Scientist: The target is a bacterial YCII-related domain-containing protein: MSNYAFAYYGEPKFESPEEGAKYHAKWKAWVGGLGDALVNPGTPLGKPKTVSSGGVSDDGGSNRLTGFSIVKADSMDAALDMAKGCPHLEHGTVDVAEVMEMGV

The starting nanobody, numbered sequentially along its chain, is: QVQLVESGGGMVQPGGSLRLSCAASGFTSSGYDMSWVRRAPGKGPEWVSTINPYGDSTSYADSVKGRFTISRDNAKNTLYLQMNSLKPEDTALYYCATFGRFPAPYEFHWGQGTQVTVSS

Backbone model:
């Protein structure tokens, strides 16, 4: 069993507070379904910036980083199955990567 | 205590302009989507505009596109609505609302509203 990082790219564009409430409820349900597997639910991120050899950009690229989570799963396939249920997929992508433990 | 206070309403003639403000207190608004919603006499709530937490992504109802501009100043915890080319059908009580992105501690809050009246 390993930790997996979920990196969320993109953001919702709500047309009403009701859409926002429904989306928030989907997140609560998904997180509830993950239960103890959700090691770190993450937190909303402030506006990202991107640093490159060309300088600093305020837009975080065209598909900006907007959040993260840490989950534990038995395999990459299990982590991907968890990510497939994420409400974020309605508005962007979730990158999934194993958090590798490195020796001294 | 979470509080949203709208201001800047008033009476204007058709074609006039107003700028509404919504001051947030009791929480930091910069992590929240914010909206303007209006309620005309005898009608239910009508969504007007939404702005993302960063202030750089906006959406508008078709009835106000090109006339209204939503903005926010996160350093001041304040939301704005610039309303130009006002029409009698824009007459309503205008509310600001916040709603959080999970896992933000606040789900949803409304202000008390500010009245806009457009009449000849």
């Amino acid at each position: 069993m390993s930790n997996y990082a979920f990196a969320y790219y993109g953001e919702p564009k709500f047309e009403s507070p009701e859409e926002g409430a429904k989306y928030h409820a989907k997140w609560k349900a998904w997180v509830g379904g993950l239960g103890d597997a959700l090691v770190n639910p993450g937190t909303p991120l402030g506006k990202p910036k991107t640093v490159s050899s060309g300088g600093v950009s305020d837009d975080g690229g065209s598909n900006r980083l907007t959040g993260f989570s840490i989950v534990k799963a038995d395999s990459m396939d299990a982590a991907l199955d968890m990510a497939k249920g994420c409400p974020h997929l309605e508005h962007g992508t979730v990158d999934v990567a194993e958090v590798m433990e490195m020796g001294v | 205590q979470v509080q949203l206070v709208e201001s800047g309403g008033g009476m204007v003639q058709p074609g006039g302009s107003l700028r509404l403000s919504c001051a947030a207190s009791g929480f930091t608004s910069s992590g929240y989507d914010m909206s303007w919603v209006r309620r005309a006499p005898g009608k239910g709530p009508e969504w007007v505009s939404t702005i993302n937490p960063y202030g750089d992504s906006t959406s508008y109802a078709d009835s106000v596109k090109g006339r209204f501009t939503i903005s926010r100043d996160n350093a001041k915890n304040t939301l704005y609505l610039q309303m130009n080319s006002l029409k009698p059908e824009d007459t309503a009580l205008y509310y600001c609302a916040t709603f959080g992105r999970f896992p933000a501690p606040y789900e949803f809050h409304w202000g008390q509203g500010t009245q806009v009246t457009v009449s000849s």

Colleague: Every structure and outcome here is a computed prediction, with no lab measurement behind it.

Scientist: What do the binder swaps D33Y and F108M do to affinity?

Colleague: They raise predicted affinity, and this variant becomes the reference. In CDR1, D33 rests against the target's F14. Tyrosine keeps that contact and reaches target P12, packing there and hydrogen-bonding to its backbone. In CDR3, methionine touches target P17 as phenylalanine does. Tyrosine's reach may help, but this step cannot divide the credit between the swaps.

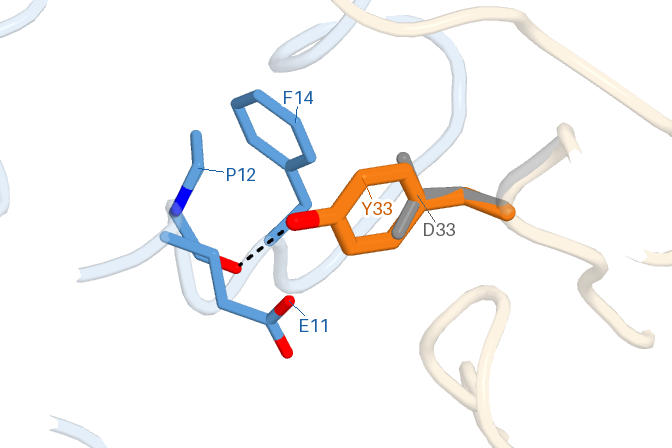
D33Y beside target E11, P12 and F14, with the old side chain gray, the new one orange and target residues blue. Dashes in these pictures mark polar contacts in a single prediction; a bond that most other predictions lack is treated as absent in the text.

Scientist: How do Y33V and N52K together change binding?

Colleague: They sharply erode predicted binding. They remove the tyrosine and CDR2's N52, which hydrogen-bonds to target E11. The variant cannot be placed reliably, so its contacts are unknown and neither swap can be singled out.

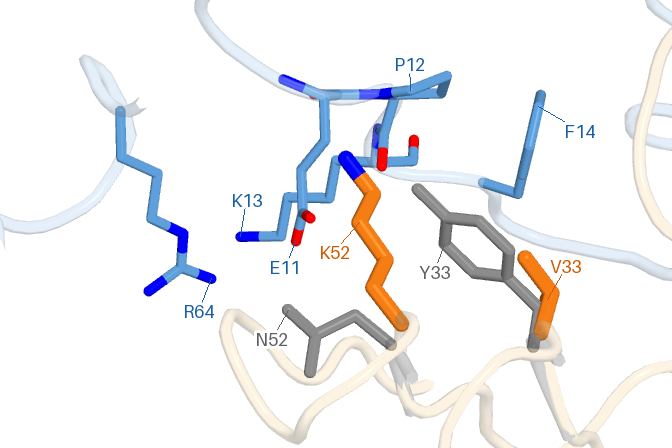
Y33V and N52K laid onto the earlier design's pose, near target E11, P12 and F14.

Scientist: Does R101H outperform the reference?

Colleague: No, they are predicted to perform alike, so arginine stays. Both side chains at this CDR3 position touch target P44, but histidine loses the hydrogen bond to the target's L45 backbone. That bond seems dispensable in this design.

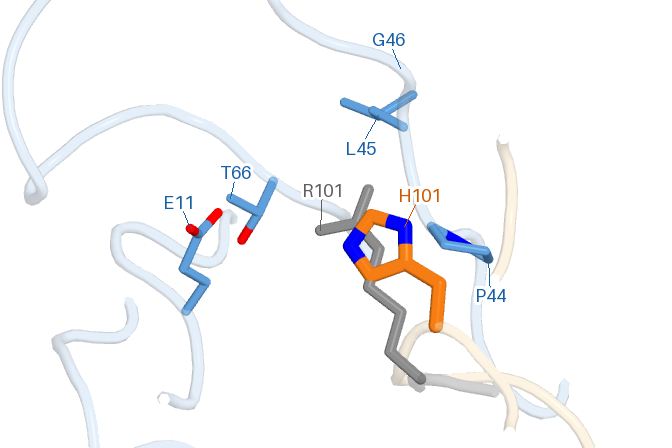
R101H with target E11, P44 and L45.

Scientist: Would Y54R strengthen the binder's grip?

Colleague: No, the modelled grip is far weaker. In CDR2, Y54 hydrogen-bonds to the target's L45 backbone and lies against its G46, K47 and R64. No trustworthy pose emerges for the variant, but another positive charge beside K47 and R64 would plausibly be repelled.

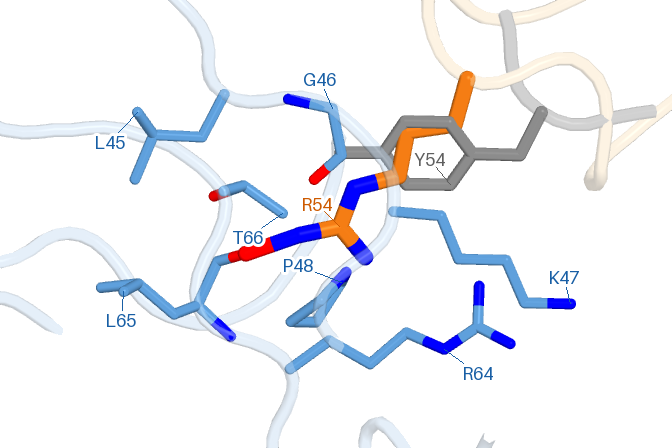
Y54R among target L45, G46, K47 and R64.

Scientist: Is the S59D variant predicted to be the better binder?

Colleague: No, predicted worse. This CDR2 serine hydrogen-bonds to the backbone of target F14. Aspartate loses that bond and touches target K13, with its negative charge near target E15. Either the lost bond or repulsion could be responsible.

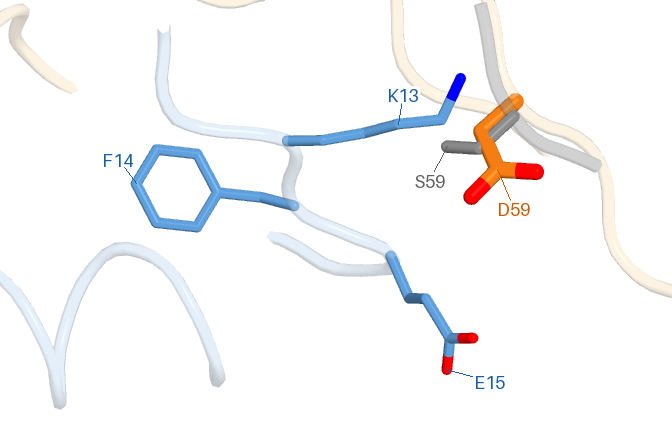
S59D beside target K13, F14 and E15.

Scientist: What does Y33V paired with N52F do to affinity?

Colleague: It lowers predicted affinity greatly, again leaving the pose uncertain. Neither new side chain can supply the old hydrogen bonds to target P12 and E11. Since both pairings include Y33V, we cannot tell whether binder position 52 alone would tolerate a change.

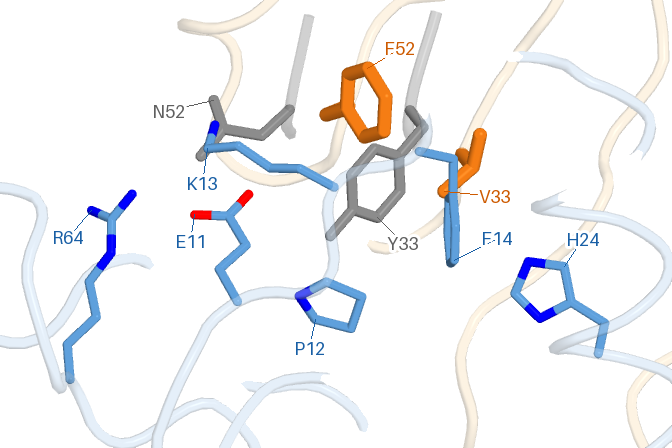
N52F and Y33V near target E11, P12 and F14.

Scientist: Briefly, how does S35R change binding?

Colleague: It severely erodes computed binding. The small CDR1 serine sits against target P17, as does framework residue V37 of the binder. Arginine probably lacks room there, though there is no dependable pose to confirm it.

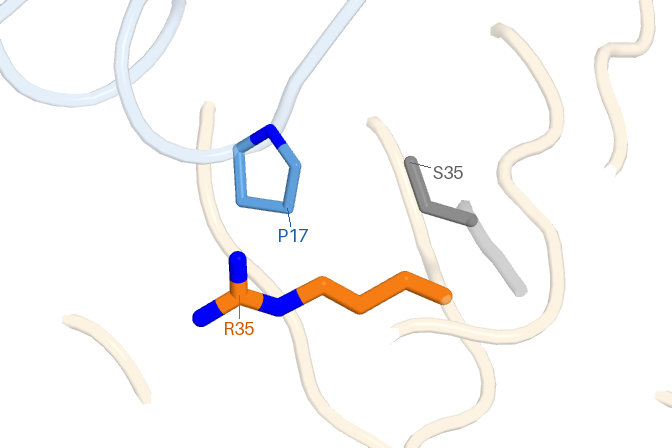
S35R next to target P17.

Scientist: Does A104G outperform the reference?

Colleague: Yes, it is predicted to, and it becomes the new reference. Alanine in CDR3 leans on target P44, whereas glycine only grazes that residue and G42. Meanwhile the binder's P103 gains contact with target Y8 and G67. Removing a methyl group may give the loop the space or flexibility to seat its proline better.

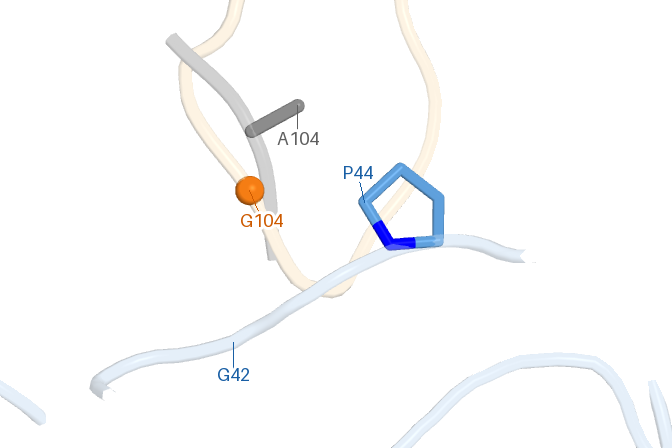
A104G with target G42 and P44.

Scientist: Would G104M tighten the grip?

Colleague: No, it weakens the predicted grip, so glycine stays. Methionine packs against target P44, and the binder's backbone at 104 and 106 gains hydrogen bonds to target H24. However, P103 loses the target's Y8, G42 and G67. Taken with alanine, this suggests that seating the neighbouring proline matters more than contacts made by position 104 itself.

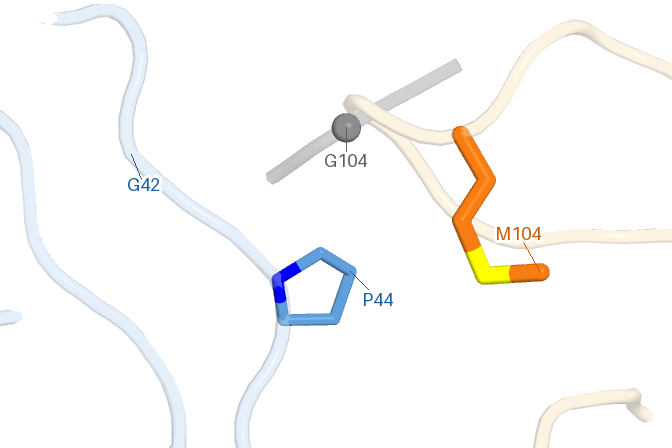
G104M with target G42 and P44.

Scientist: Is the F102L variant expected to bind better?

Colleague: Yes, predicted better, and it takes over as the reference. Either side chain at this CDR3 position meets Y23, H24 and W27 on a target helix. The changes lie elsewhere: the binder's G100 and Y54 gain hydrogen bonds to target H24 and G46 respectively, and its P105 replaces P103 against target P44. Leucine may preserve the hydrophobic packing while letting the loops settle.

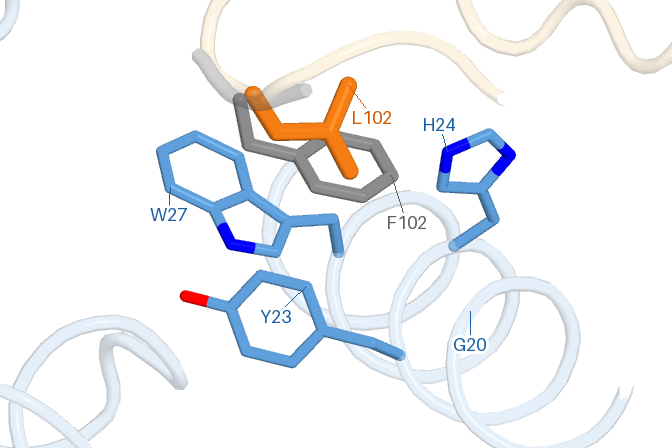
F102L against target Y23, H24 and W27.

Scientist: What does Y106R do to affinity?

Colleague: Predicted affinity falls steeply. This CDR3 tyrosine lies across target H24, W27 and K28. Arginine keeps the backbone hydrogen bond and packing with H24 but loses the other two residues. A flat ring probably covers this helix face better, and a positive charge may be unwelcome near K28.

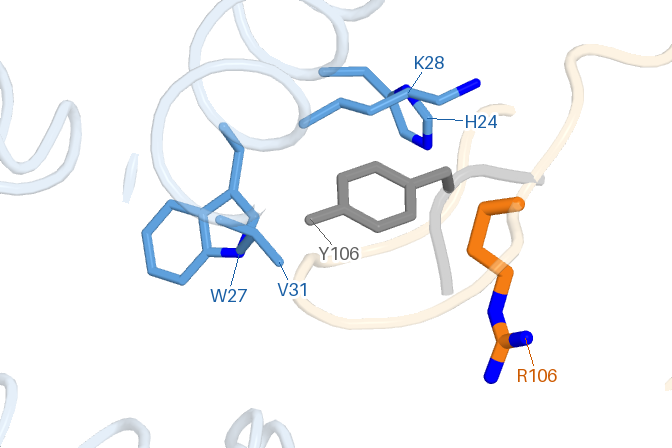
Y106R beside target H24, W27 and K28.

Scientist: How does P103G change binding?

Colleague: It erodes modelled binding badly. Proline nestles among target Y8, W27, G42 and G67, while glycine merely brushes W27. The binder's T50 and Y54 also each lose a hydrogen bond. The swap likely costs both the ring's packing and the stiffness it gives CDR3.

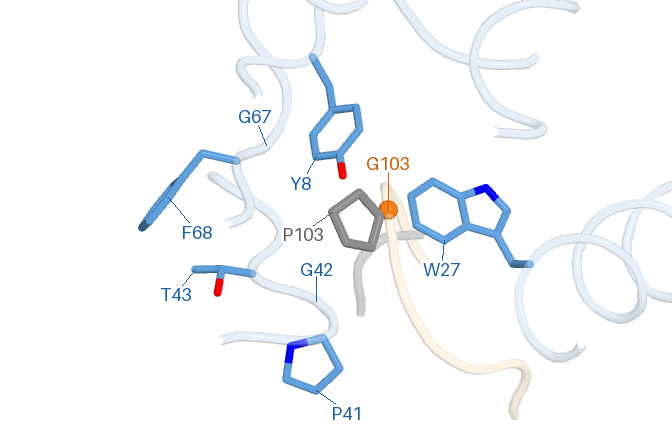
P103G among target Y8, W27, G42 and G67.

Scientist: Does R101W outperform the reference?

Colleague: No, it is predicted to underperform by a wide margin. In the current reference, R101 forms a salt bridge with target E11 and hydrogen-bonds to the target's L45 backbone. Tryptophan trades these for packing against target E11, P12, F14, Y23 and T66, while the binder's Y54 and G100 lose their bonds to G46 and H24. Since histidine is tolerated in an earlier design, bulk may matter more than the lost charge.

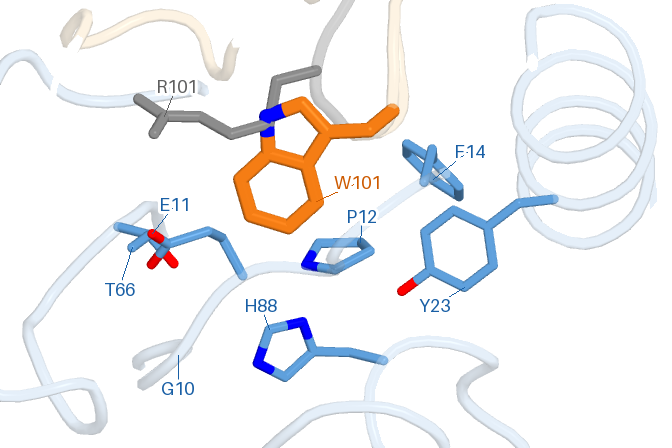
R101W with target E11, P12, F14, Y23 and T66.

Scientist: Would P105L strengthen the grip?

Colleague: No, the computed grip weakens. This CDR3 proline rests on target P44, whereas leucine lies against target H24, W27 and K28. The same Y54 and G100 bonds disappear, suggesting that proline holds a loop shape that suits the wider interface.

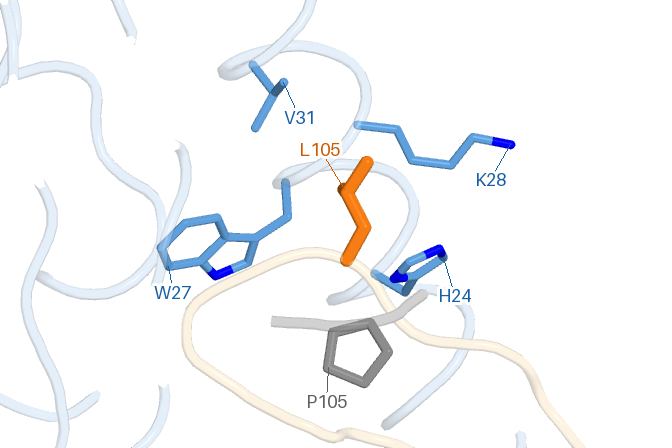
P105L near target H24, W27 and K28, with the old binder laid onto the new pose.

Scientist: Is a variant with R101W and M108F predicted to bind better?

Colleague: No, predicted far worse. Tryptophan again gives up arginine's polar contacts, here for target P12, F14 and Y23. M108 touches target P17 and A21, while phenylalanine shifts to G20, A21 and H24. R101W alone already brings a large drop, so this step says little about position 108.

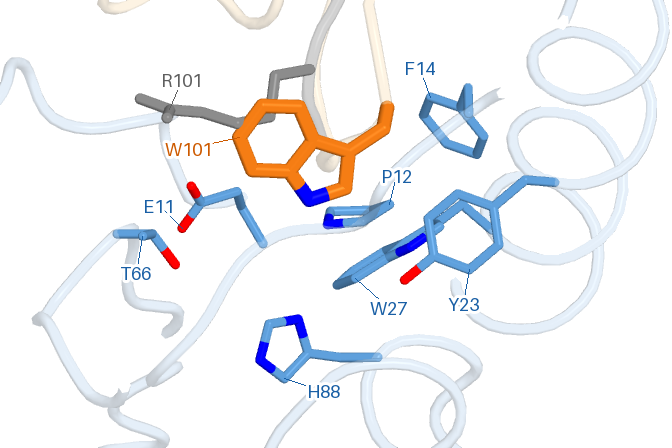
R101W with target P12, F14 and Y23.

Scientist: What does L102V do to affinity?

Colleague: It lowers expected affinity, so leucine stays. Valine keeps target Y23 and W27 but loses H24. The binder's R101 also loses its salt bridge, and its P103 slips off target G67. Valine seems too short, making leucine the best fit of the three side chains tried.

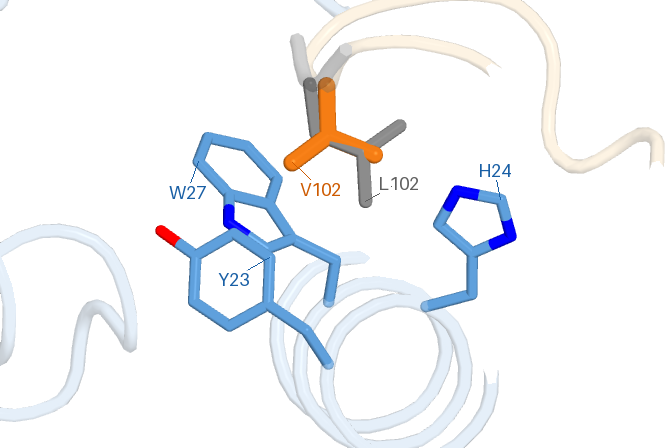
L102V against target Y23, H24 and W27.

Scientist: Which design comes out best overall?

Colleague: The one carrying D33Y, F102L, A104G and F108M, predicted to bind far better than the start: QVQLVESGGGMVQPGGSLRLSCAASGFTSSGYYMSWVRRAPGKGPEWVSTINPYGDSTSYADSVKGRFTISRDNAKNTLYLQMNSLKPEDTALYYCATFGRLPGPYEMHWGQGTQVTVSS

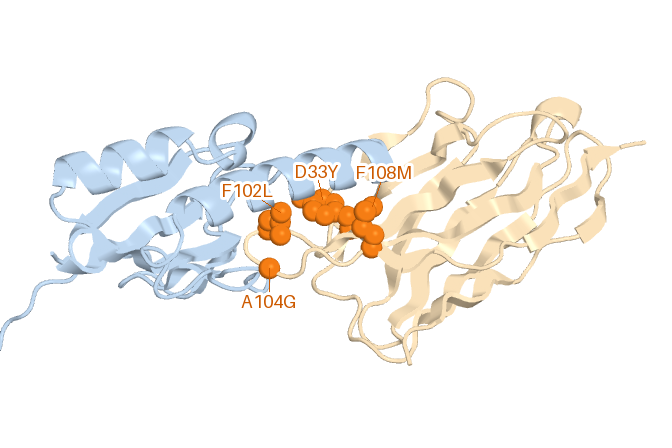
The final complex, with the target pale blue, the binder pale orange and side chains that differ from the start as orange spheres.

Scientist: So what does this target want from a binder?

Colleague: Along the target's E11 to E15 loop, the predictions favor hydrogen-bonding side chains: the binder's S59, Y33 and N52, though the last two are only changed in paired swaps. Beside target K47 and R64, they favor tyrosine at binder position 54. Around target P17, they favor a small residue at 35, while methionine at 108 fits but has no isolated benefit.

In CDR3, they favor a medium-sized hydrophobic residue at 102 and an aromatic one at 106 against the target's H24 and W27. Between those, they favor prolines at 103 and 105 flanking a glycine. Position 101 suits arginine, with histidine comparable in an earlier design.

They argue against bulky swaps such as S35R, R101W and G104M, against trimming L102 or P103, and against adding like charges near target E15, K28, K47 or R64. Judge each swap across the whole interface, because a side chain can gain contacts while its neighbours lose theirs.